The target is an EfeO-type cupredoxin-like domain-containing protein from Tumebacillus, possibly just one domain of it.

Target sequence: MNYRRCRNWLLGATVVLFAAALTAPDYVRAETQTYTHTAHIAEKKAEPKQEFWIVTNEIKSAAKDGVPEMEVYRWDPGFLVVQRGKPVALHFYGVKGKSHPFEIQGLGIKGDVQKGKVTTVTFTPDQAGTFPVVCLTHPTINQNGPMIGYLRVED

Starting minibinder: MRRLEANGKVFEYLEYLDDGRPESATAYFNGRQAAVELLDDDTARLPYFDEDGEPVIEDAPFRILN

Computed backbone of the complex, before any changes:
Amino acid sequence: MNYRRCRNWLLGATVVLFAAALTAPDYVRAETQTYTHTAHIAEKKAEPKQEFWIVTNEIKSAAKDGVPEMEVYRWDPGFLVVQRGKPVALHFYGVKGKSHPFEIQGLGIKGDVQKGKVTTVTFTPDQAGTFPVVCLTHPTINQNGPMIGYLRVED
Amino acid sequence: MRRLEANGKVFEYLEYLDDGRPESATAYFNGRQAAVELLDDDTARLPYFDEDGEPVIEDAPFRILN
């Protein structure tokens, strides 16, 4: 069992999911959906929102001087900082590459980012540290990677 | 830094080509992280956070600013 939490805030969204609360399982289930405004905000606490767009990007370099052509996917931005104990929402949007199954290793979070679609992960990190965001299909240069980003959770 | 305008909004980006088009999708709108994807020569797709802080995606005609 592999994704641990899900939560939605869209009004008029189709579908979905599953949130777990935090969760019995080891990972948070990502959600794919069409956006409409959802205003489920409990104003009971002045907690800062930690929300980010992350896109899939691609860097190409031409072959020259004995170096072969290289094509590398990346998460963009590739490094994010969040505070421990406060809610985080990561909105992945697929720009380059057909799909990117991914993990945030050490936090038990898994998902998949498909071209032209949004995949949203919500969670509240309870461990400080630096956690790699890894695409499972692009781990090495020979597989158009390494497609690795980092989420830093600070106290 | 270069900028583009779409639907009355200005998006800023640090990585760009010689003609000013964004080289990567990462951008900023009102100082907050956003993205720009050029769908074709005339239309951009723009994930951003609106003035209420909500995530939004819009498609709009764009132009590159100086």

All structures and binding effects here, however plausible, are predictions rather than measurements.

## Candidate 1: positions 24 and 37

Given p.Ser24His and p.Glu37Arg, the variant is expected to fall far short of the running best, for now the starting design, in binding the target. Binder loop residue 24 trades grazing contacts with target Asn57 and Arg74 for packing on Ile59. Binder Glu37, in strand 4, hydrogen-bonds to target Tyr93 and packs against it and Val95. Arginine keeps only Val95 and brings positive charge near target Lys96, a plausible source of repulsion.

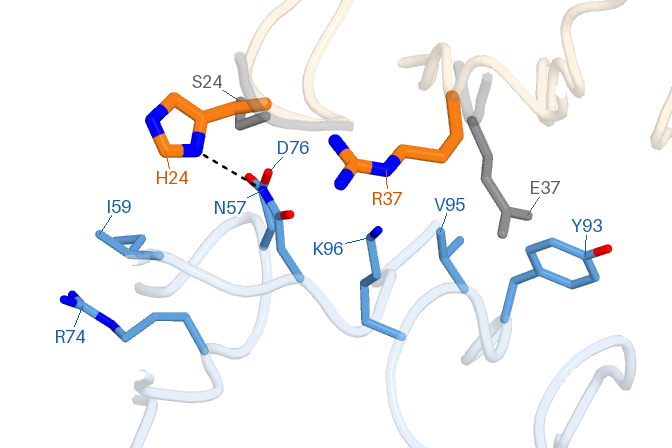
p.Ser24His and p.Glu37Arg near target Ile59, Tyr93, Val95 and Lys96, with old side chains gray, new ones orange and target residues blue. Only one of the repeated predictions is pictured each time, with dashes for its possible hydrogen bonds; the text goes by what most predictions agree on, which may be fewer bonds.

## Candidate 2: position 55

Under p.Pro55Ile, predicted binding is worse. In binder strand 6, both proline and isoleucine pack on target Trp53 and His91. The binder shifts, however: its Gln33 reaches target Pro77, while its Glu37 stops packing on target Tyr93. Proline's compact, rigid ring may seat the strand better.

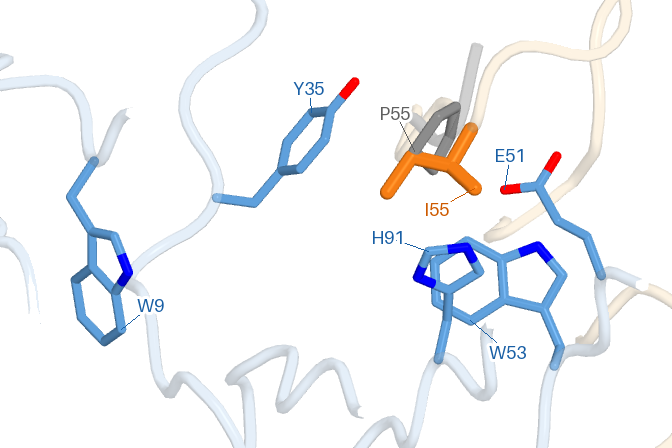
p.Pro55Ile beside target Trp53 and His91.

## Candidate 3: positions 24 and 37

In the p.Ser24Ala and p.Glu37Phe variant, the modelled interaction is roughly preserved. Binder residue 24 stays peripheral. Phe37 cannot hydrogen-bond to target Tyr93 but still packs on it and Val95, and binder Ala25 gains a backbone hydrogen bond to target Asp76. These changes may offset one another. The starting design stays.

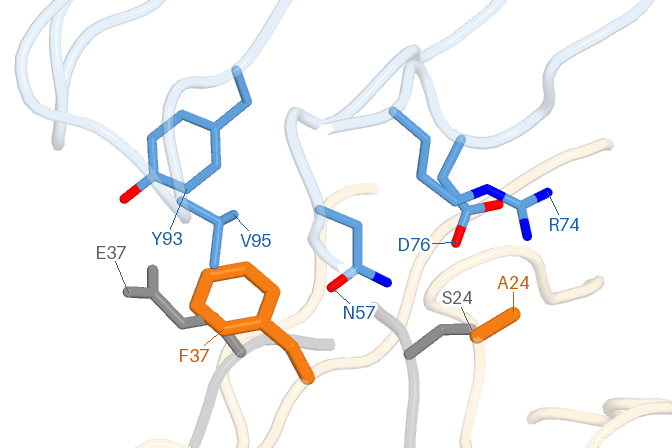
p.Ser24Ala and p.Glu37Phe near target Asn57, Asp76, Tyr93 and Val95.

## Candidate 4: position 47

p.Pro47Met makes predicted binding stronger. This residue in binder strand 5 packs on target Trp53 and Tyr93 both before and after, though the pose adjusts. Methionine is long, flexible and nonpolar, so it may mould to those aromatic rings better than proline does. The mutation is carried forward.

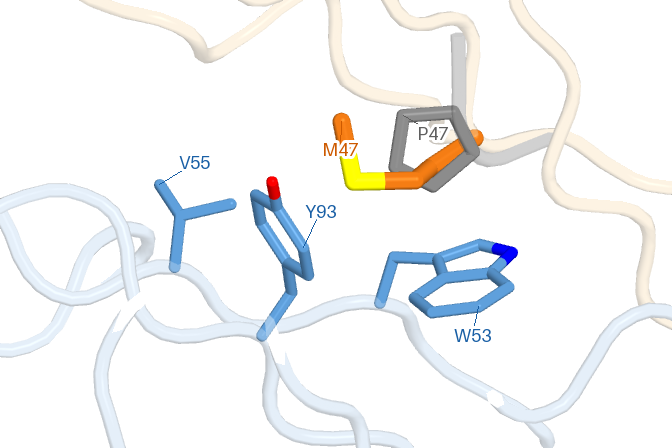
p.Pro47Met with target Trp53, Val55 and Tyr93, the old binder laid onto the new pose.

## Candidate 5: positions 45 and 47

For the p.Arg45Leu and p.Met47Phe variant, computed affinity falls sharply relative to the running best. In binder strand 5, Leu45 keeps arginine's packing on target Tyr93 but not its hydrogen bond, and Phe47 extends to target Val55. The binder moves, gaining hydrogen bonds to target Asn57 but losing those from its Glu37 to target Tyr93 and from its Tyr48 backbone to target Trp53. A rigid ring at 47 may crowd the site, though either mutation could be responsible.

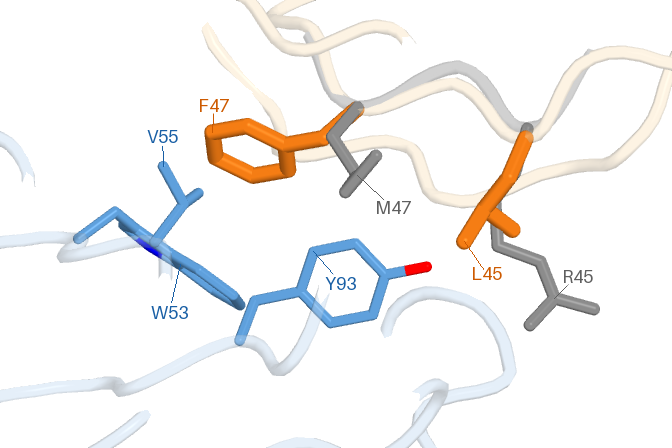
p.Arg45Leu and p.Met47Phe with target Trp53, Val55 and Tyr93, the old binder laid onto the new pose.

## Candidate 6: position 32

If the binder takes on p.Arg32Trp, its engagement with the target is predicted to be badly impaired. Arg32, in binder strand 4, only brushes target Lys49 and Glu51. Tryptophan packs instead on target Arg5, and the pose shifts. These small contact changes do not explain so large a drop.

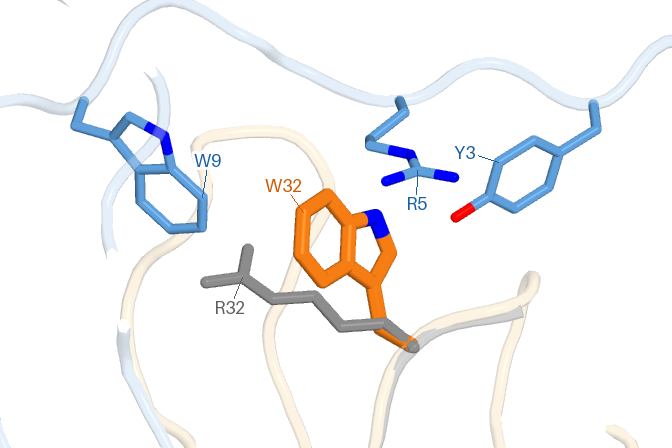
p.Arg32Trp near target Tyr3, Arg5 and Trp9, the old binder laid onto the new pose.

## Candidate 7: positions 33 and 48

Given p.Gln33Phe and p.Tyr48Trp, the variant is expected to bind far less well than the running best. No reliable complex emerges. Binder Gln33 normally packs on target Trp53 and hydrogen-bonds to its backbone, a bond phenylalanine's side chain cannot make. Binder Tyr48 bonds to Trp53 through its own backbone, which a bulkier side chain might displace.

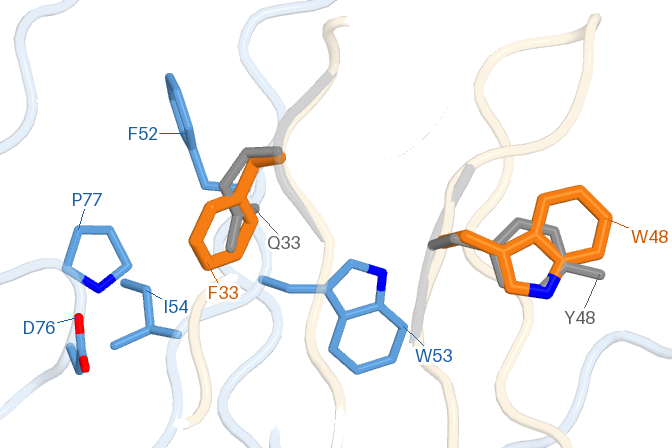
p.Gln33Phe and p.Tyr48Trp near target Phe52, Trp53 and Pro77, the variant laid onto the earlier design's pose.

## Candidate 8: positions 45 and 51

Under p.Arg45Asn and p.Glu51Asp, predicted binding is essentially unaffected. Binder Asn45 keeps the hydrogen bond to target Tyr93 without the packing, and binder loop residue 51 has no steady contact in either form. New hydrogen bonds to target Asn57 may balance those lost by binder Glu37 and Tyr48. Arginine seems dispensable at 45, but neither mutation is kept.

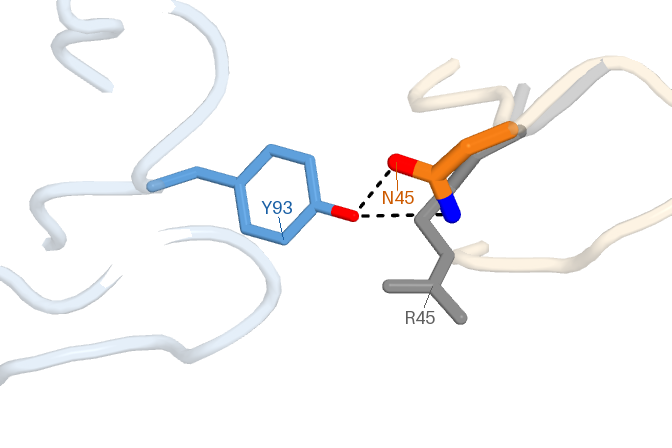
p.Arg45Asn beside target Tyr93, the old binder laid onto the new pose.

## Candidate 9: position 37

In the p.Glu37Arg variant, the modelled interaction is greatly weakened. Binder Glu37 had engaged target Tyr93 and Val95, and with arginine there is no dependable pose. This mutation from candidate 1 is therefore harmful by itself. Since neutral phenylalanine is tolerated in candidate 3, positive charge near target Lys96 is a likelier problem than the missing glutamate.

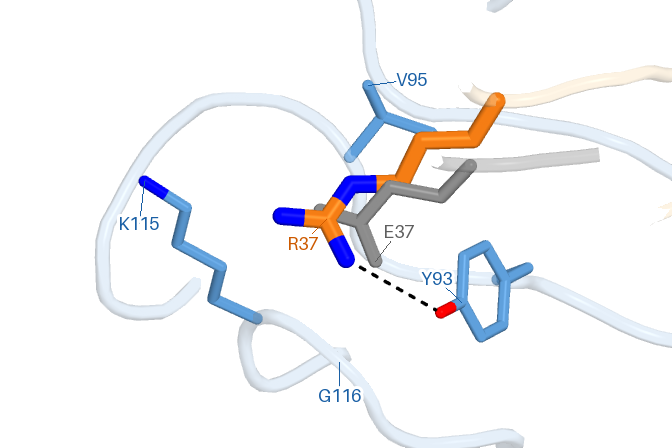
p.Glu37Arg near target Tyr93, Val95 and Lys115.

## Candidate 10: positions 14 and 45

Together, p.Leu14Ser and p.Arg45Val make predicted binding stronger. Binder loop residue 14 has no lasting target contact either way. Val45 packs on target Tyr93 without arginine's hydrogen bond, and binder Glu37 loses its bond to that tyrosine too. In the adjusted pose, the binder's Ala25 backbone bonds to target Asp76, its Gln33 packs on target Phe52 and its Ile57 reaches target Val118. Compact, strand-friendly valine may allow a closer fit, though its effect is not isolated. Both mutations join the running best.

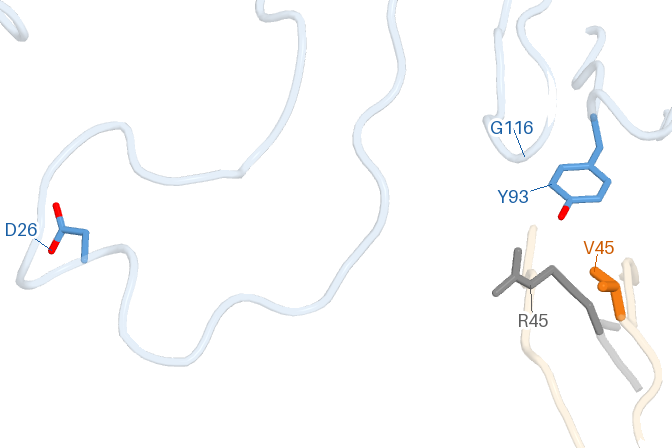
p.Arg45Val beside target Tyr93 and Gly116.

## Candidate 11: positions 25 and 47

For the p.Ala25Val and p.Met47Val variant, computed affinity falls. Binder Ala25, in a loop, packs on target Val55 and bonds to Asp76 through its backbone; valine gives up both for packing on target Asn57. Binder Met47 by now also reaches target Val55, which the shorter Val47 misses. Either loss could matter.

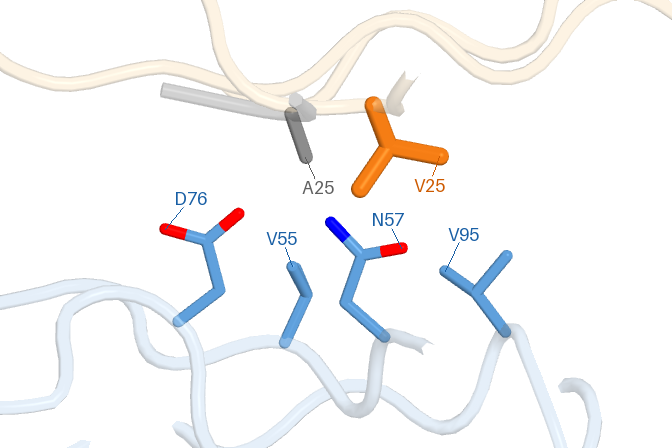
p.Ala25Val among target Val55, Asn57, Asp76 and Val95.

## Candidate 12: positions 54 and 57

If the binder takes on p.Glu54Lys and p.Ile57Val, both in strand 6, its engagement is predicted to be enhanced. Binder residue 54 makes no steady target contact before or after. Binder Val57 keeps isoleucine's packing on target Tyr93 but lets go of Trp53 and Val118. Meanwhile, binder Ala25 packs on target Asp76 and binder Glu37 hydrogen-bonds to target Asn57. The smaller side chain may let the rest settle, or the charge reversal may help. Both mutations are carried forward.

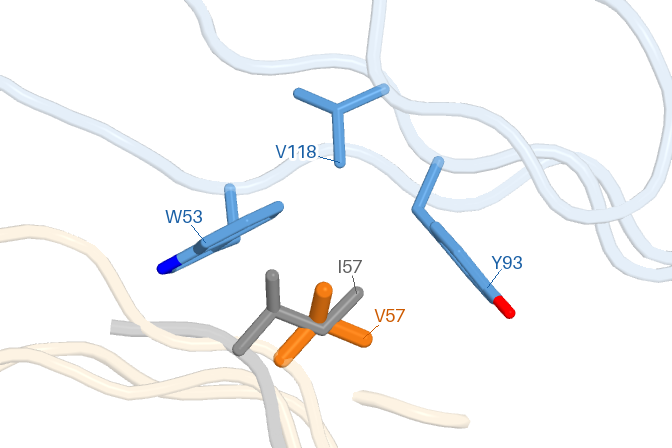
p.Ile57Val with target Trp53, Tyr93 and Val118.

## Candidate 13: positions 25 and 32

Given p.Ala25Ile and p.Arg32Gln, the variant is expected to trail the running best by a wide margin. Binder Ile25 packs on target Val55 and Asn57 but loses alanine's packing and backbone bond to Asp76. Binder Gln32 lacks arginine's faint contact with target Glu51, and binder Glu37 loses its bond to target Asn57. Bulk at 25 is a suspect, but candidate 6 shows that 32 is sensitive too.

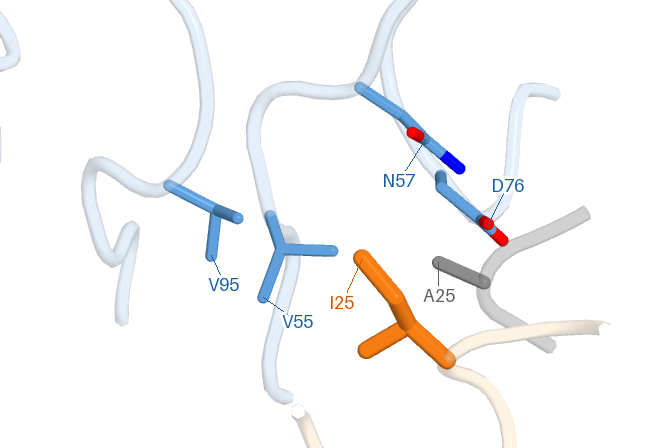
p.Ala25Ile among target Val55, Asn57, Asp76 and Val95.

## Candidate 14: position 25

Under p.Ala25Leu, predicted binding is worse. Leucine keeps the backbone bond to target Asp76 and packs on Val55, Asn57 and Val95. Yet the pose shifts, binder Glu37 parts from target Asn57, and binder Val57 swaps target Tyr93 for Trp53. Tested alone, this mutation suggests that extra bulk at 25 costs more elsewhere than it gains locally.

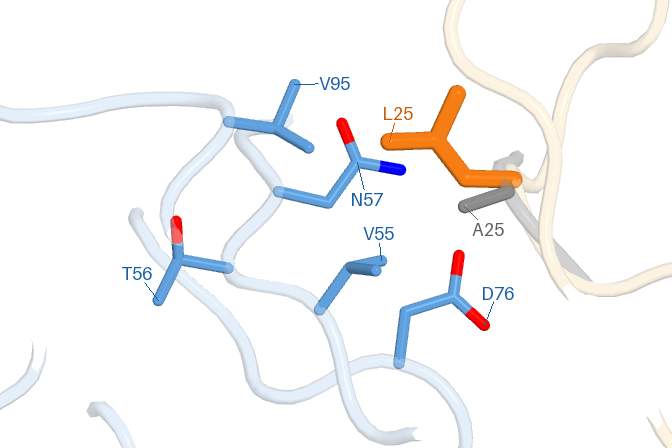
p.Ala25Leu with target Val55, Asn57, Asp76 and Val95, the old binder laid onto the new pose.

## Candidate 15: position 49

In the p.Phe49Gln variant, the modelled interaction is much weakened. Phe49, in binder strand 5, packs on target Glu51, Phe52, Trp53 and His91. Glutamine retains only Glu51, adding a hydrogen bond to it, and the binder's Tyr48 backbone releases target Trp53. A polar contact appears to be a poor substitute for a ring in this largely aromatic patch.

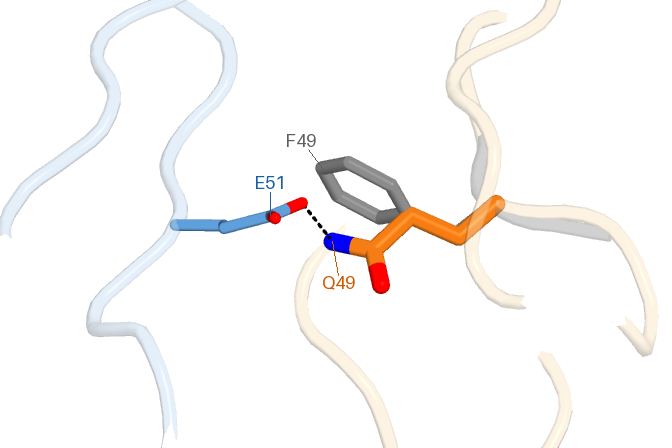
p.Phe49Gln beside target Glu51, the old binder laid onto the new pose.

## Candidate 16: positions 47 and 48

Combining p.Met47Leu and p.Tyr48Glu makes predicted binding far weaker. The pose is too uncertain to read new contacts from. Both mutations lie where binder strand 5 meets target Trp53, through Met47's side chain and Tyr48's backbone. Branched leucine may fit poorly, or glutamate may unsettle the strand.

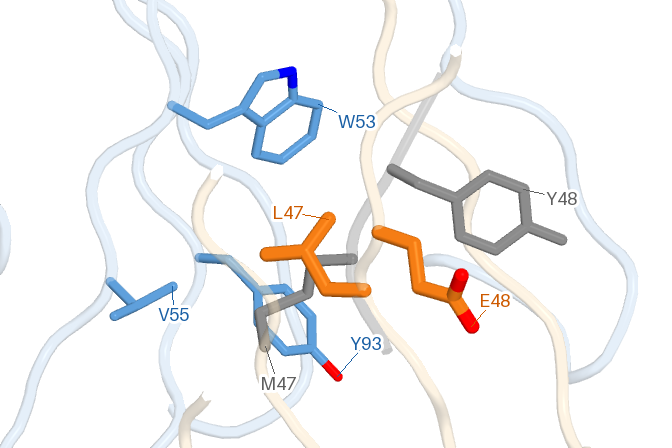
p.Met47Leu and p.Tyr48Glu near target Trp53, Val55 and Tyr93.

## Candidate 17: positions 25 and 49

For the p.Ala25Leu and p.Phe49Glu variant, computed affinity falls steeply. Binder Leu25, already unfavorable alone, here loses hold of target Asp76. Binder Glu49 hydrogen-bonds to target His91 but abandons Phe52 and Trp53 and sits near the like-charged target Glu51. Lost aromatic packing and repulsion probably add to the leucine's cost.

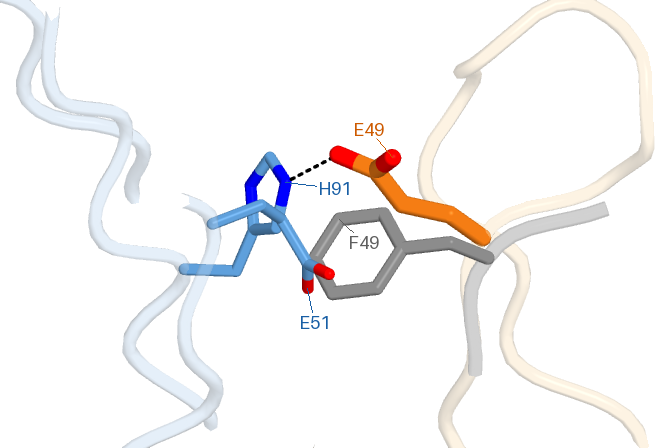
p.Phe49Glu beside target Glu51 and His91, the old binder laid onto the new pose.

## Candidate 18: positions 37 and 48

If the binder takes on p.Glu37Phe and p.Tyr48Gln, its engagement is predicted to be severely impaired. No trustworthy pose is found. Phenylalanine cannot reproduce binder Glu37's hydrogen bond to target Asn57, a bond that did not exist when Phe37 was tolerated earlier. Replacing binder Tyr48 again accompanies an uncertain complex, hinting that its side chain supports the strand, though it is never changed alone.

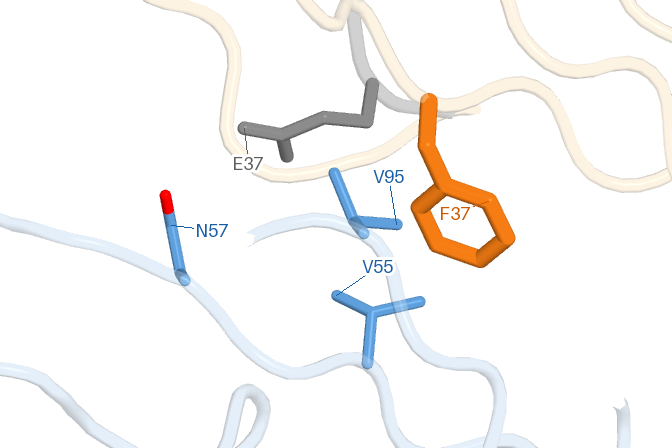
p.Glu37Phe near target Val55, Asn57 and Val95.

## Candidate 19: positions 47 and 49

Given p.Met47Val and p.Phe49Tyr, the variant is expected to fall short of the running best. Binder Val47 again misses target Val55, and binder Ala25 loses it as well. Binder Tyr49 keeps most of phenylalanine's packing and trades that on target Phe52 for a hydrogen bond to its backbone. The retained ring may explain why the drop is milder than with glutamine or glutamate at 49.

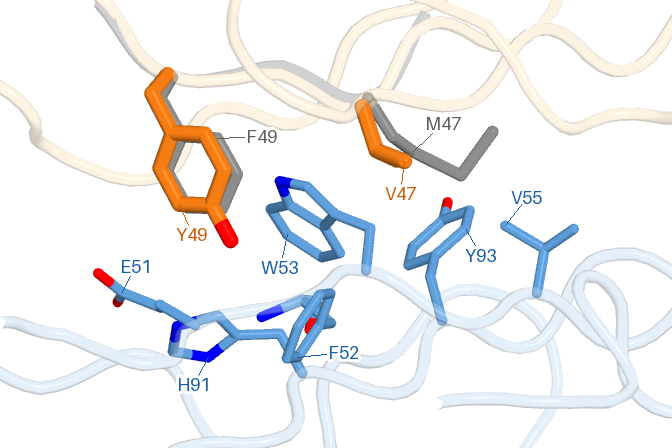
p.Met47Val and p.Phe49Tyr with target Glu51, Phe52, Trp53, Val55, His91 and Tyr93.

## What this target wants

The best design overall is candidate 12, carrying p.Leu14Ser, p.Arg45Val, p.Pro47Met, p.Glu54Lys and p.Ile57Val. It is predicted to bind far better than the starting design, with a confidently modelled interface.

Final sequence: MRRLEANGKVFEYSEYLDDGRPESATAYFNGRQAAVELLDDDTAVLMYFDEDGKPVVEDAPFRILN

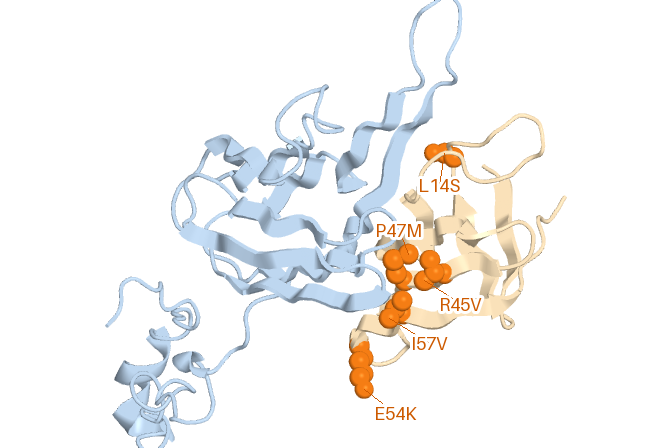
The whole final complex, with the target pale blue, the binder pale orange and side chains that differ from the start as orange spheres.

The predictions favor nonpolar packing around target Trp53 and Tyr93. On the binder, that means flexible methionine at 47, phenylalanine at 49 and proline at 55, with compact valines at 45 and 57, although each valine arrived alongside another mutation.

They also favor keeping the hydrogen bonds around that core: binder Gln33 and the Tyr48 backbone to target Trp53, binder Thr26 and the Ala25 backbone to target Asp76, and binder Glu37 to target Asn57. Binder position 25 does best as a small alanine.

The changes to avoid, by these predictions, are bulk at binder position 25, arginine at 37 and glutamine or glutamate at 49. Replacing binder Arg32 or Tyr48 also looks risky, for reasons their contacts do not fully explain.